Let's begin with a glutamate, the very last residue of our target's sequence. It sits on a short tail just past the end of a helix, at the edge of a site that mixes acidic side chains with a few hydrophobic ones. The target is a chromosomal replication initiator DnaA C-terminal domain-containing protein, and our binder is a nanobody of 124 residues.

Here is the target: MCKSEIFAEILNLVGKETEVSTELILSSSKVTEVVDARSIVVFFLTEYGLYPEQIAALLHKTSASIRYLISTFESRKNTNKMIAIYLQNIRKSLENE

And here is the starting nanobody: QVQLVESGGGLVQPGGSLRLSCAASGFRFVLRNMNWVRQPPGKGLEWVSGISATGDTTVYADSVEGRFTIIRDNDKKMVYLQMTSLKTEDTAVYYCAKDKRVFSPRRGGDYDHEGQGTQVTVSS

The predicted pose of the binder on its target:
């Protein structure tokens, strides 16, 4: 119940910050910018305490897919330095709210 | 913008119970950890309890653990503090506060109070 509300807010914030539509984030697209945005959604949901199975249900993905995004996130941050900026801006938005 | 309005305080005898309420508006309540803090007479602010945004995690100061329960209602944007087995040392003005941290709550919290608070007096 409240987890779906957290999900909706995180999805909207990430979509706004990365300029990747929420429709694309929820899609099966494997375009790098889309997967980066999806990985950021997964990161914040994990930080709010959701487990991979819960995140998978919300994104309509498999738990394995979610675990993969979690496990590769540090490498993804190293490849695309904009991710750290997105994380900082989203965190500031969450904290200043 | 941010508004936190506390209520439910009063005069109660030792061993008694009270339930405090906090109405929240002006921020994304569902995303924020929330705290209760208190200010005893002549003392500074003392953290009492915190609850995660999901409501799944609660933390308490040692002095109130087992006696107080923090509850949230995200639909109504309310936080409650159910107090039982009250002691004279629980006498204080009680405030609710949003936590500056947005993820899991920690003991001690991280907060600014925003409302006028509600007075709890525990006396014979």

Every structure and outcome you will meet comes from a computer prediction, with nothing measured, so real binding may differ. Numbering runs sequentially along each chain, with no antibody scheme.

In the starting model, the nanobody's first binding loop, CDR1, reaches the target's acidic tail through Arg28 and Arg32. CDR2 lies by the target's Lys3, Ile6 and Tyr48, and CDR3 brings in the binder's Val102 and Phe103. Each trial mutates the best design so far, which I'll call the current lead.

Trial 1 changes Phe27 to Ile in CDR1 and Asp56 to Thr in CDR2. So, this variant versus the current lead: it is predicted to bind more weakly, and we set it aside. Phe27 only grazes the target's Glu97, while Asp56 forms a salt bridge with the target's Lys3. Threonine lacks the charge for that bridge, but the variant has no reliable pose, and either mutation could be responsible.

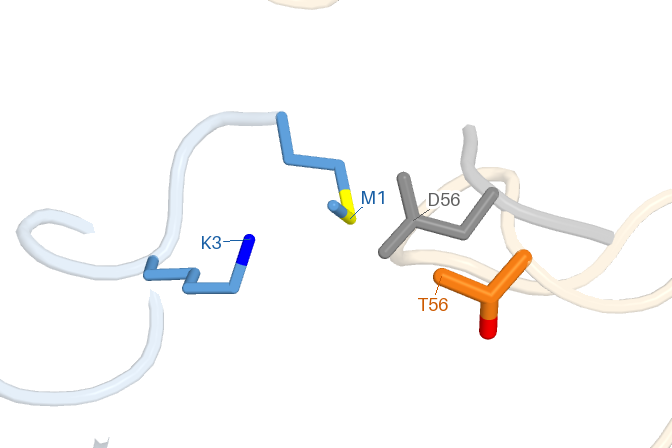
Asp56 to Thr near target Met1 and Lys3, with the old side chain gray, the new one orange and target residues blue. The close-ups each come from a single predicted structure, whose polar contacts are dashed; some don't hold up in repeat predictions, and the text doesn't count them.

Trial 2 pairs Arg28 to Gly with Phe103 to Ile. The flag here is a large predicted loss of affinity. Arg28 bridges to the target's Glu9 and Glu97 and hydrogen-bonds to its Ser93, while Phe103 rests against the target's Phe44, Glu47, Tyr48 and Leu94. The variant cannot be placed with confidence. Glycine offers none of arginine's chemistry, though we can't divide the blame between the mutations.

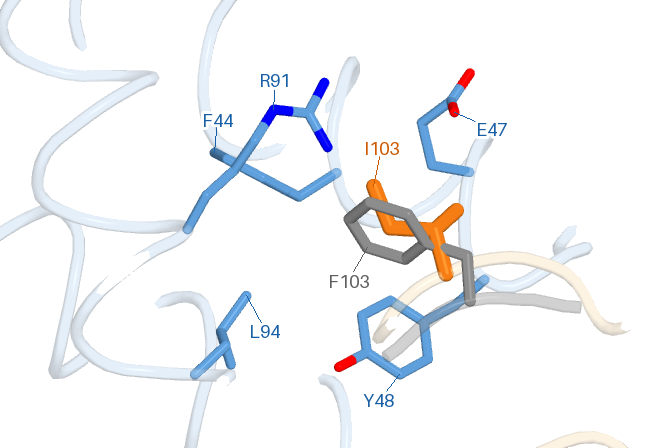
Phe103 to Ile among target Phe44, Glu47, Tyr48, Arg91 and Leu94.

Trial 3 is Asp56 to Glu. Of the two, the current lead and this variant, neither is predicted to be the better binder, so aspartate stays. Both acids form the salt bridge with the target's Lys3, which suggests that this flexible lysine accommodates a partner one carbon longer.

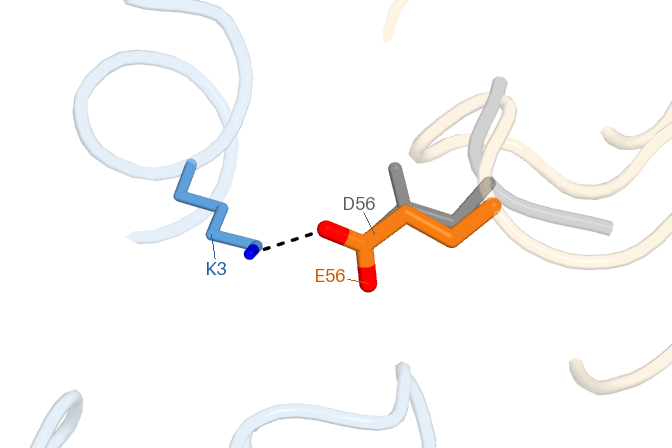
Asp56 to Glu beside target Lys3.

Trial 4 takes Thr54 to Val, also in CDR2. Against the current lead, the variant is expected to bind more weakly. Thr54 leans on the target's Ile6, so a hydrophobic residue of similar shape looks reasonable, yet no dependable pose emerges. Perhaps the hydroxyl matters to the loop; the contacts don't say.

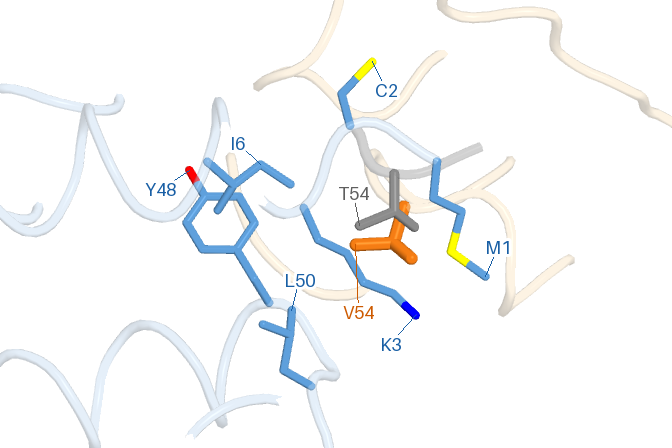
Thr54 to Val, with target residues including Lys3, Ile6, Tyr48 and Leu50.

Trial 5 combines Leu31 to Trp with Phe103 to Tyr. The prediction flags a steep drop in affinity. Leu31 fits against the target's Ile6 and Glu9, and its backbone hydrogen-bonds to the target's Tyr48, which Phe103 also touches. Both replacements are larger and may crowd that surface, though we have no trustworthy pose to check.

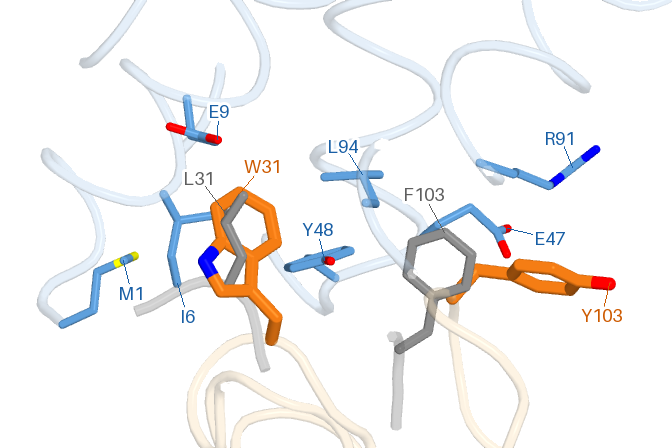
Leu31 to Trp and Phe103 to Tyr, with target residues including Ile6, Glu9, Glu47, Tyr48 and Leu94.

Trial 6 is Phe103 to Leu alone. Between this variant and the current lead, the better predicted binder is the current lead. The ring that lay against the target's Phe44, Glu47, Tyr48 and Leu94 gives way to a branched side chain, and the pose becomes uncertain. Apparently, being hydrophobic is not enough here.

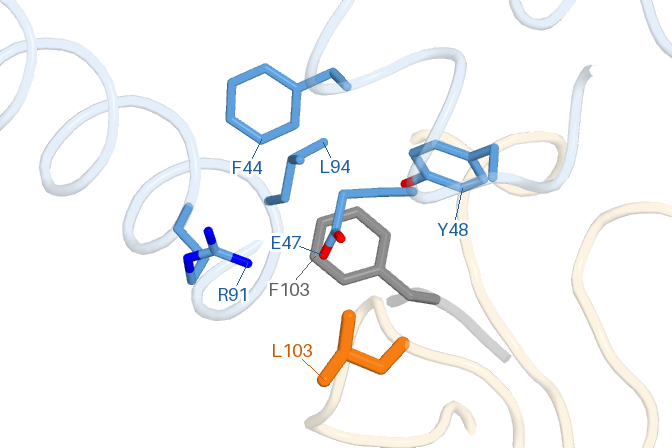
Phe103 to Leu among target Phe44, Glu47, Tyr48, Arg91 and Leu94.

Trial 7 changes Val30 to Phe in CDR1. So, variant versus current lead: the variant is predicted to bind tighter, and we carry Phe30 forward. Valine touches only the target's Glu5, whereas the ring spans Glu5 and Ile6, plausibly burying more nonpolar surface on that helix.

The neighbors adjust too. Arg28 gains a hydrogen bond to the backbone of the target's Asn96, and Leu31 picks up the target's Leu94 as Phe103 lets go of it. The binder's Asp75 also no longer sits near the like charge of the target's Glu5.

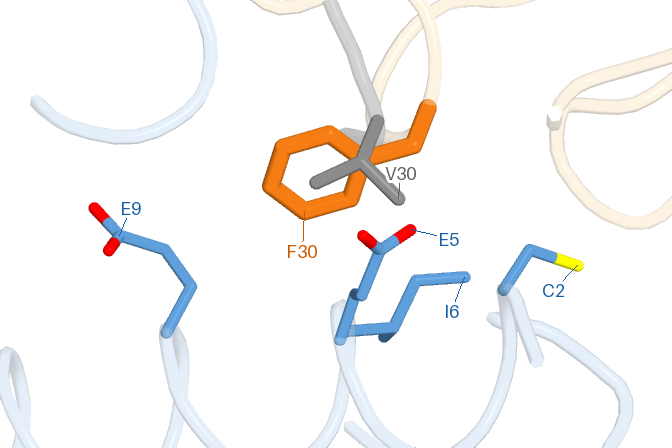
Val30 to Phe beside target Cys2, Glu5, Ile6 and Glu9.

Trial 8 is Phe103 to Gly. The flag on this one is a large predicted gain in affinity, and it becomes the current lead. The ring, by now lying against the target's Phe44, Glu47 and Arg91, disappears, and glycine hardly reaches Glu47. But look to either side. The backbone of Val102 gains a hydrogen bond to the target's Glu95, and Ser104 pairs backbone to backbone with the target's Glu47. My inference is that glycine gives CDR3 the room or flexibility to settle its main chain onto the target, which leucine would not.

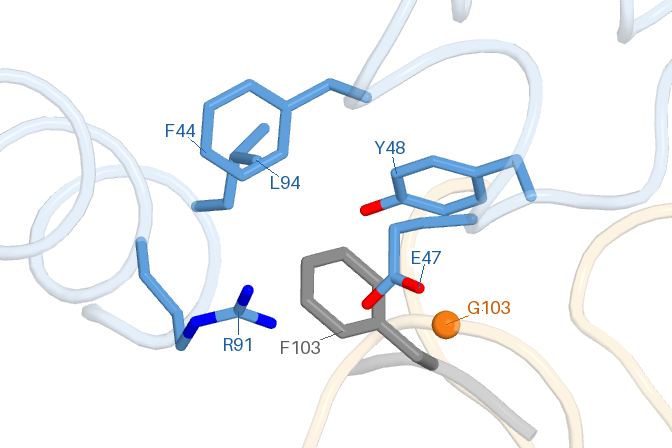
Phe103 to Gly among target Phe44, Glu47, Tyr48, Arg91 and Leu94.

Trial 9 brings Thr58 to Lys, at the end of CDR2, together with Ser104 to Arg in CDR3. Of the two designs, the variant is the better predicted binder, so both mutations join the current lead. Position 58 has no lasting target contact before or after, and Arg104 keeps serine's backbone bond to the target's Glu47. Extra positive charge may suit this acidic site, but the contacts don't explain the gain, and neither mutation can claim it alone.

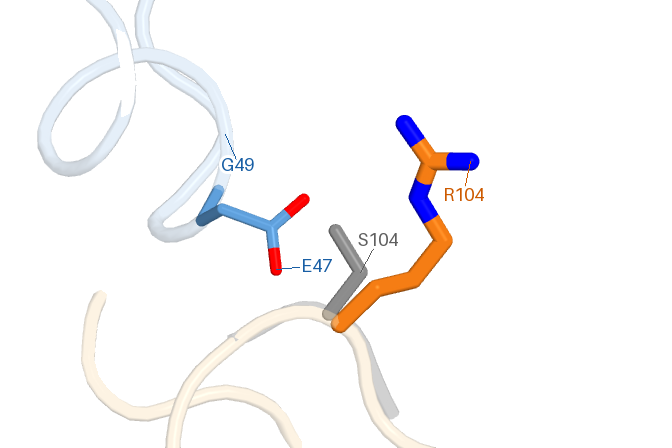
Ser104 to Arg beside target Glu47 and Gly49.

Trial 10 changes Thr54 to Arg and Asp56 to Pro. Set against the current lead, this variant is predicted to bind far more weakly. At this stage Thr54 rests on the target's Lys3 while Asp56 pairs with its charge. The new arginine reaches the target's Ile6, Tyr48 and Leu50 and bonds to its Gly49 backbone, but also puts a positive charge beside Lys3. Proline gives up the salt bridge, and Arg104 loses its backbone bond to the target's Glu47. Together, those costs seem to outweigh the added packing.

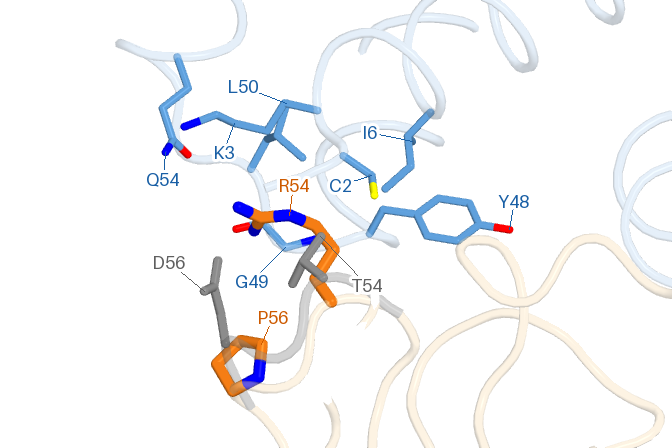
Thr54 to Arg and Asp56 to Pro, with target residues including Lys3, Ile6, Tyr48, Gly49 and Leu50.

Trial 11 is Arg32 to Ala in CDR1. Here we flag a large expected loss of affinity. Arg32 lies along the target's Glu95, hydrogen-bonds to that residue's backbone and forms a salt bridge with the target's Glu97. Alanine, short and uncharged, holds on to none of this. Because the mutation comes alone, it is good evidence that this arginine anchors the target's tail in the model.

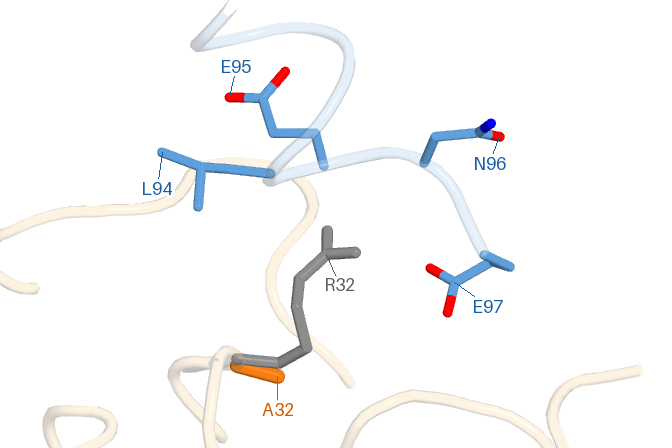
Arg32 to Ala beside target Leu94, Glu95, Asn96 and Glu97.

Trial 12 takes Thr54 to Phe. Of the two, the current lead is by far the better predicted binder. A compact residue against the target's Lys3 becomes a bulky ring, and no convincing pose remains. Taken with the valine result, this suggests that position 54 prefers something both small and polar.

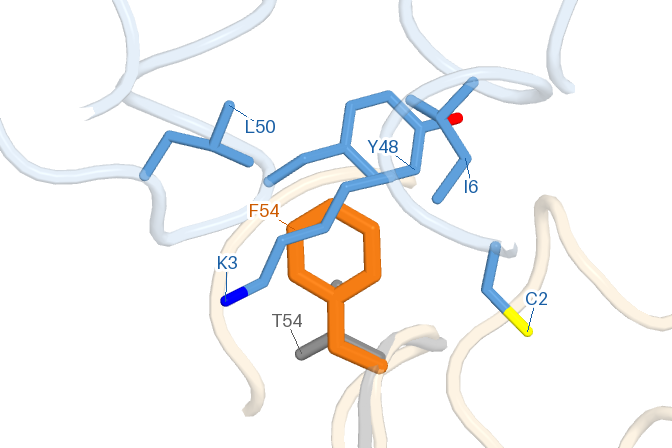
Thr54 to Phe among target Cys2, Lys3, Ile6, Tyr48 and Leu50.

Trial 13 makes Arg32 to Lys and Arg104 to Lys. So, the double lysine variant versus the current lead: much weaker computed binding. Lys32 hydrogen-bonds to the backbone of the target's Leu94, Glu95 and Asn96, but drops the salt bridge to Glu97. Arg28 loses its hold on that glutamate too, although the binder's Lys98 now pairs with it. Meanwhile Lys104 merely brushes the target's Glu47, without the backbone bond. Keeping the charge evidently doesn't keep the network, and arginine's broad, flat tip may matter at either position or both.

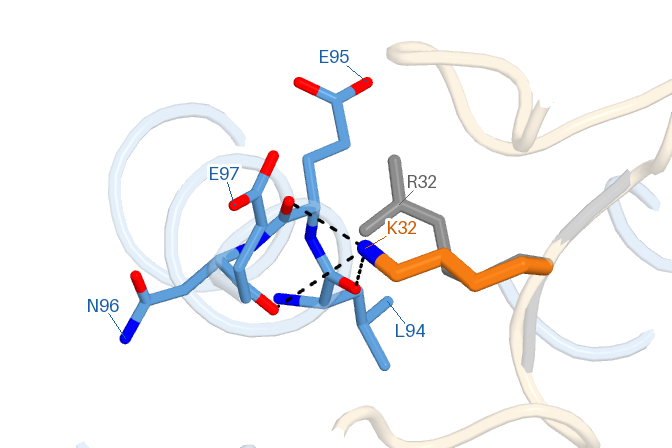
Arg32 to Lys beside target Leu94, Glu95, Asn96 and Glu97.

Trial 14 is Gly103 to Asn. The prediction flags a severe loss of affinity. Both residues only skim the target's Glu47, but with asparagine, neighboring Val102 loses its backbone hydrogen bond to the target's Glu95. That fits the idea that a side chain at 103 interferes with how the loop lies.

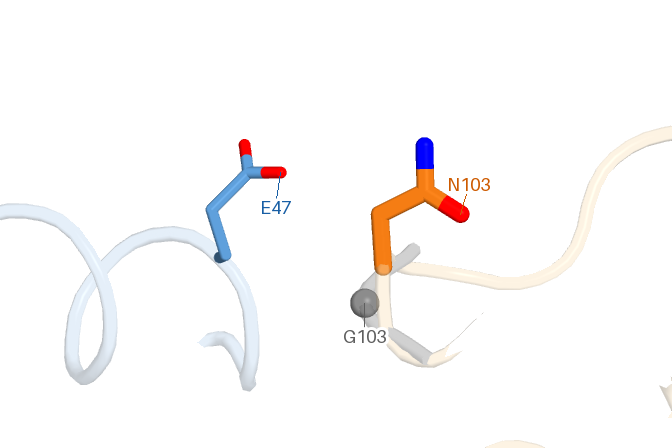
Gly103 to Asn beside target Glu47.

Trial 15 pairs Phe30 to Leu with Arg104 to Leu. The better binder of the two is expected to be the current lead. Leu30 keeps the target's Glu5 but misses its Ile6, and Leu31 slips off the target's Leu94. Leu104 retains the backbone bond to the target's Glu47 and adds contact with its Gly49, while giving up a positive charge. Reduced packing in CDR1, the lost charge, or both could account for the result.

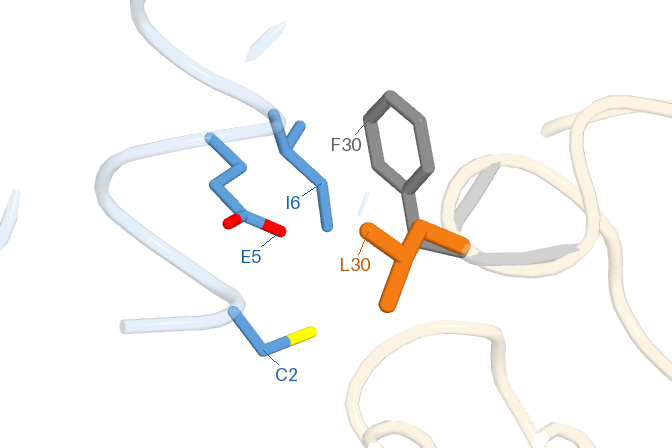
Phe30 to Leu beside target Cys2, Glu5 and Ile6.

Trial 16 changes Arg28 to Leu and Phe30 to Asn. Compared with the current lead, the variant is predicted to bind much more weakly. Leucine cannot replace Arg28's salt bridges to the target's Glu9 and Glu97, or its bonds to the target backbone at Ser93 and Asn96. Asparagine is also a poor substitute for a ring over the target's Ile6. This is chemical reasoning only, since the variant's own pose is unreliable.

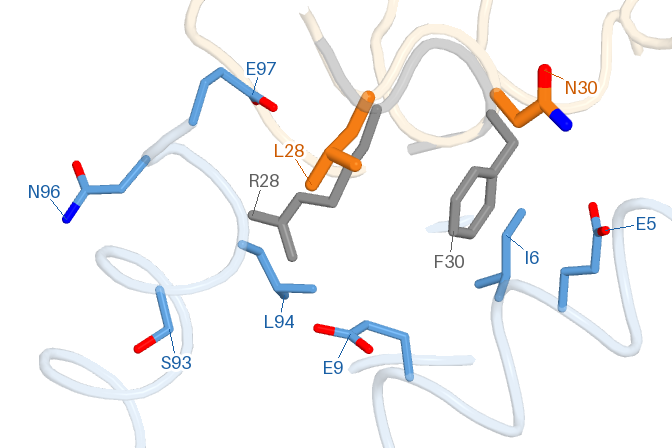
Arg28 to Leu and Phe30 to Asn, laid onto the earlier design's pose, with target residues including Glu5, Ile6, Glu9, Ser93, Asn96 and Glu97.

Trial 17 is Phe30 to Val. Flag on this mutation: a predicted loss of affinity. Valine touches the target's Cys2 and Glu5 but leaves Ile6. Phe27 also comes away from the target's Glu97, and Arg28 loses its bonds to the target backbone at Ser93 and Asn96. As in trial 7, the ring seems to help seat the rest of CDR1.

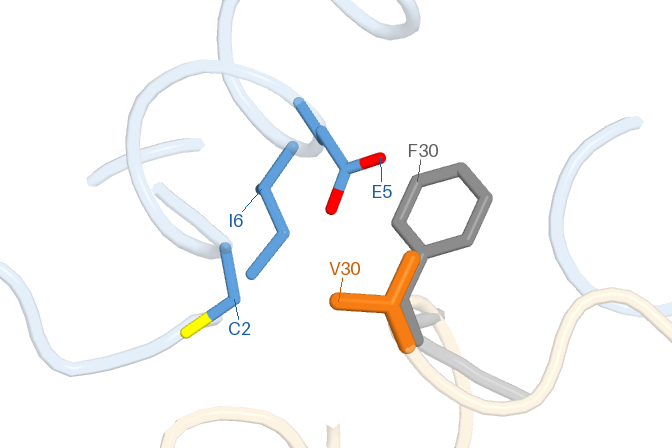
Phe30 to Val beside target Cys2, Glu5 and Ile6.

Trial 18 combines Phe30 to Lys with Leu31 to Glu. Between the two designs, predicted binding strongly favors the current lead. Phe30 covers the target's Glu5 and Ile6, and Leu31 lies against its Glu9 and Leu94. The variant finds no secure pose. Burying charges is costly, and Glu31 might also be repelled by the target's Glu9, but we can't separate these effects.

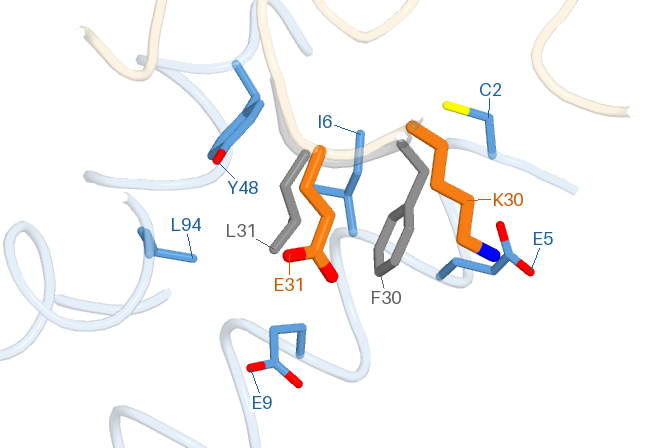
Phe30 to Lys and Leu31 to Glu, laid onto the earlier design's pose, with target Cys2, Glu5, Ile6, Glu9, Tyr48 and Leu94.

Trial 19 is Arg101 to Glu in CDR3. So, this variant versus the current lead: far weaker predicted binding. Either residue makes only glancing contact with the target's Glu95, so direct contacts don't explain it. Charge acts at a distance, though, and turning a positive residue negative near an acidic tail plausibly trades attraction for repulsion.

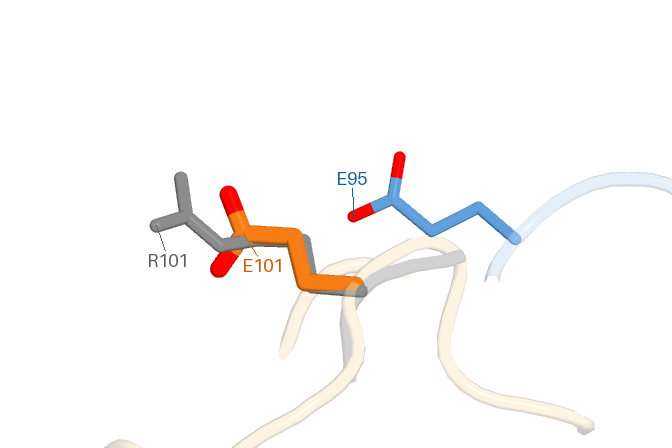
Arg101 to Glu beside target Glu95.

The best design overall is therefore the one from trial 9, carrying Val30 to Phe, Thr58 to Lys, Phe103 to Gly and Ser104 to Arg. It is predicted to bind far better than the start, and its interface is modelled with confidence.

Here is its sequence: QVQLVESGGGLVQPGGSLRLSCAASGFRFFLRNMNWVRQPPGKGLEWVSGISATGDTKVYADSVEGRFTIIRDNDKKMVYLQMTSLKTEDTAVYYCAKDKRVGRPRRGGDYDHEGQGTQVTVSS

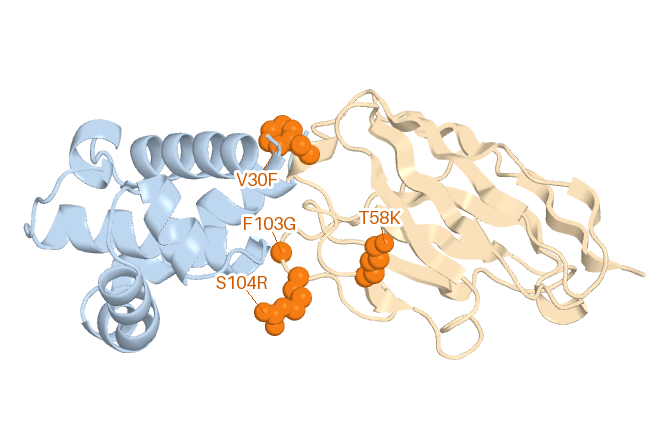
The whole final complex, with the target pale blue, the binder pale orange and side chains that differ from the start as orange spheres.

What, then, does this target want from a binder? The predictions favor arginines facing its acidic tail. The binder's Arg32 holds the target's Glu95 and Glu97, and Arg28, though only ever mutated alongside another residue, links the target's Glu9 to Glu97. Arg101 is strongly preferred over an acid despite little contact, and Lys58 and Arg104 help when introduced together. Within CDR1, the predictions favor hydrophobic packing, with phenylalanine at 30 over the target's Glu5 and Ile6 and, on less direct evidence, leucine at 31 against its Glu9 and Leu94.

Near the target's Lys3 the charge preference reverses, and the models favor small, polar threonine at binder position 54 with either acid at 56. In CDR3 they favor glycine at 103, with the backbones of residues 102 and 104 bonded to the target's Glu95 and Glu47. What they advise against is a side chain at 103, a bulky or hydrophobic residue at 54, a smaller residue at 30, and anything that strips arginines from the target's tail or brings negative charge toward it.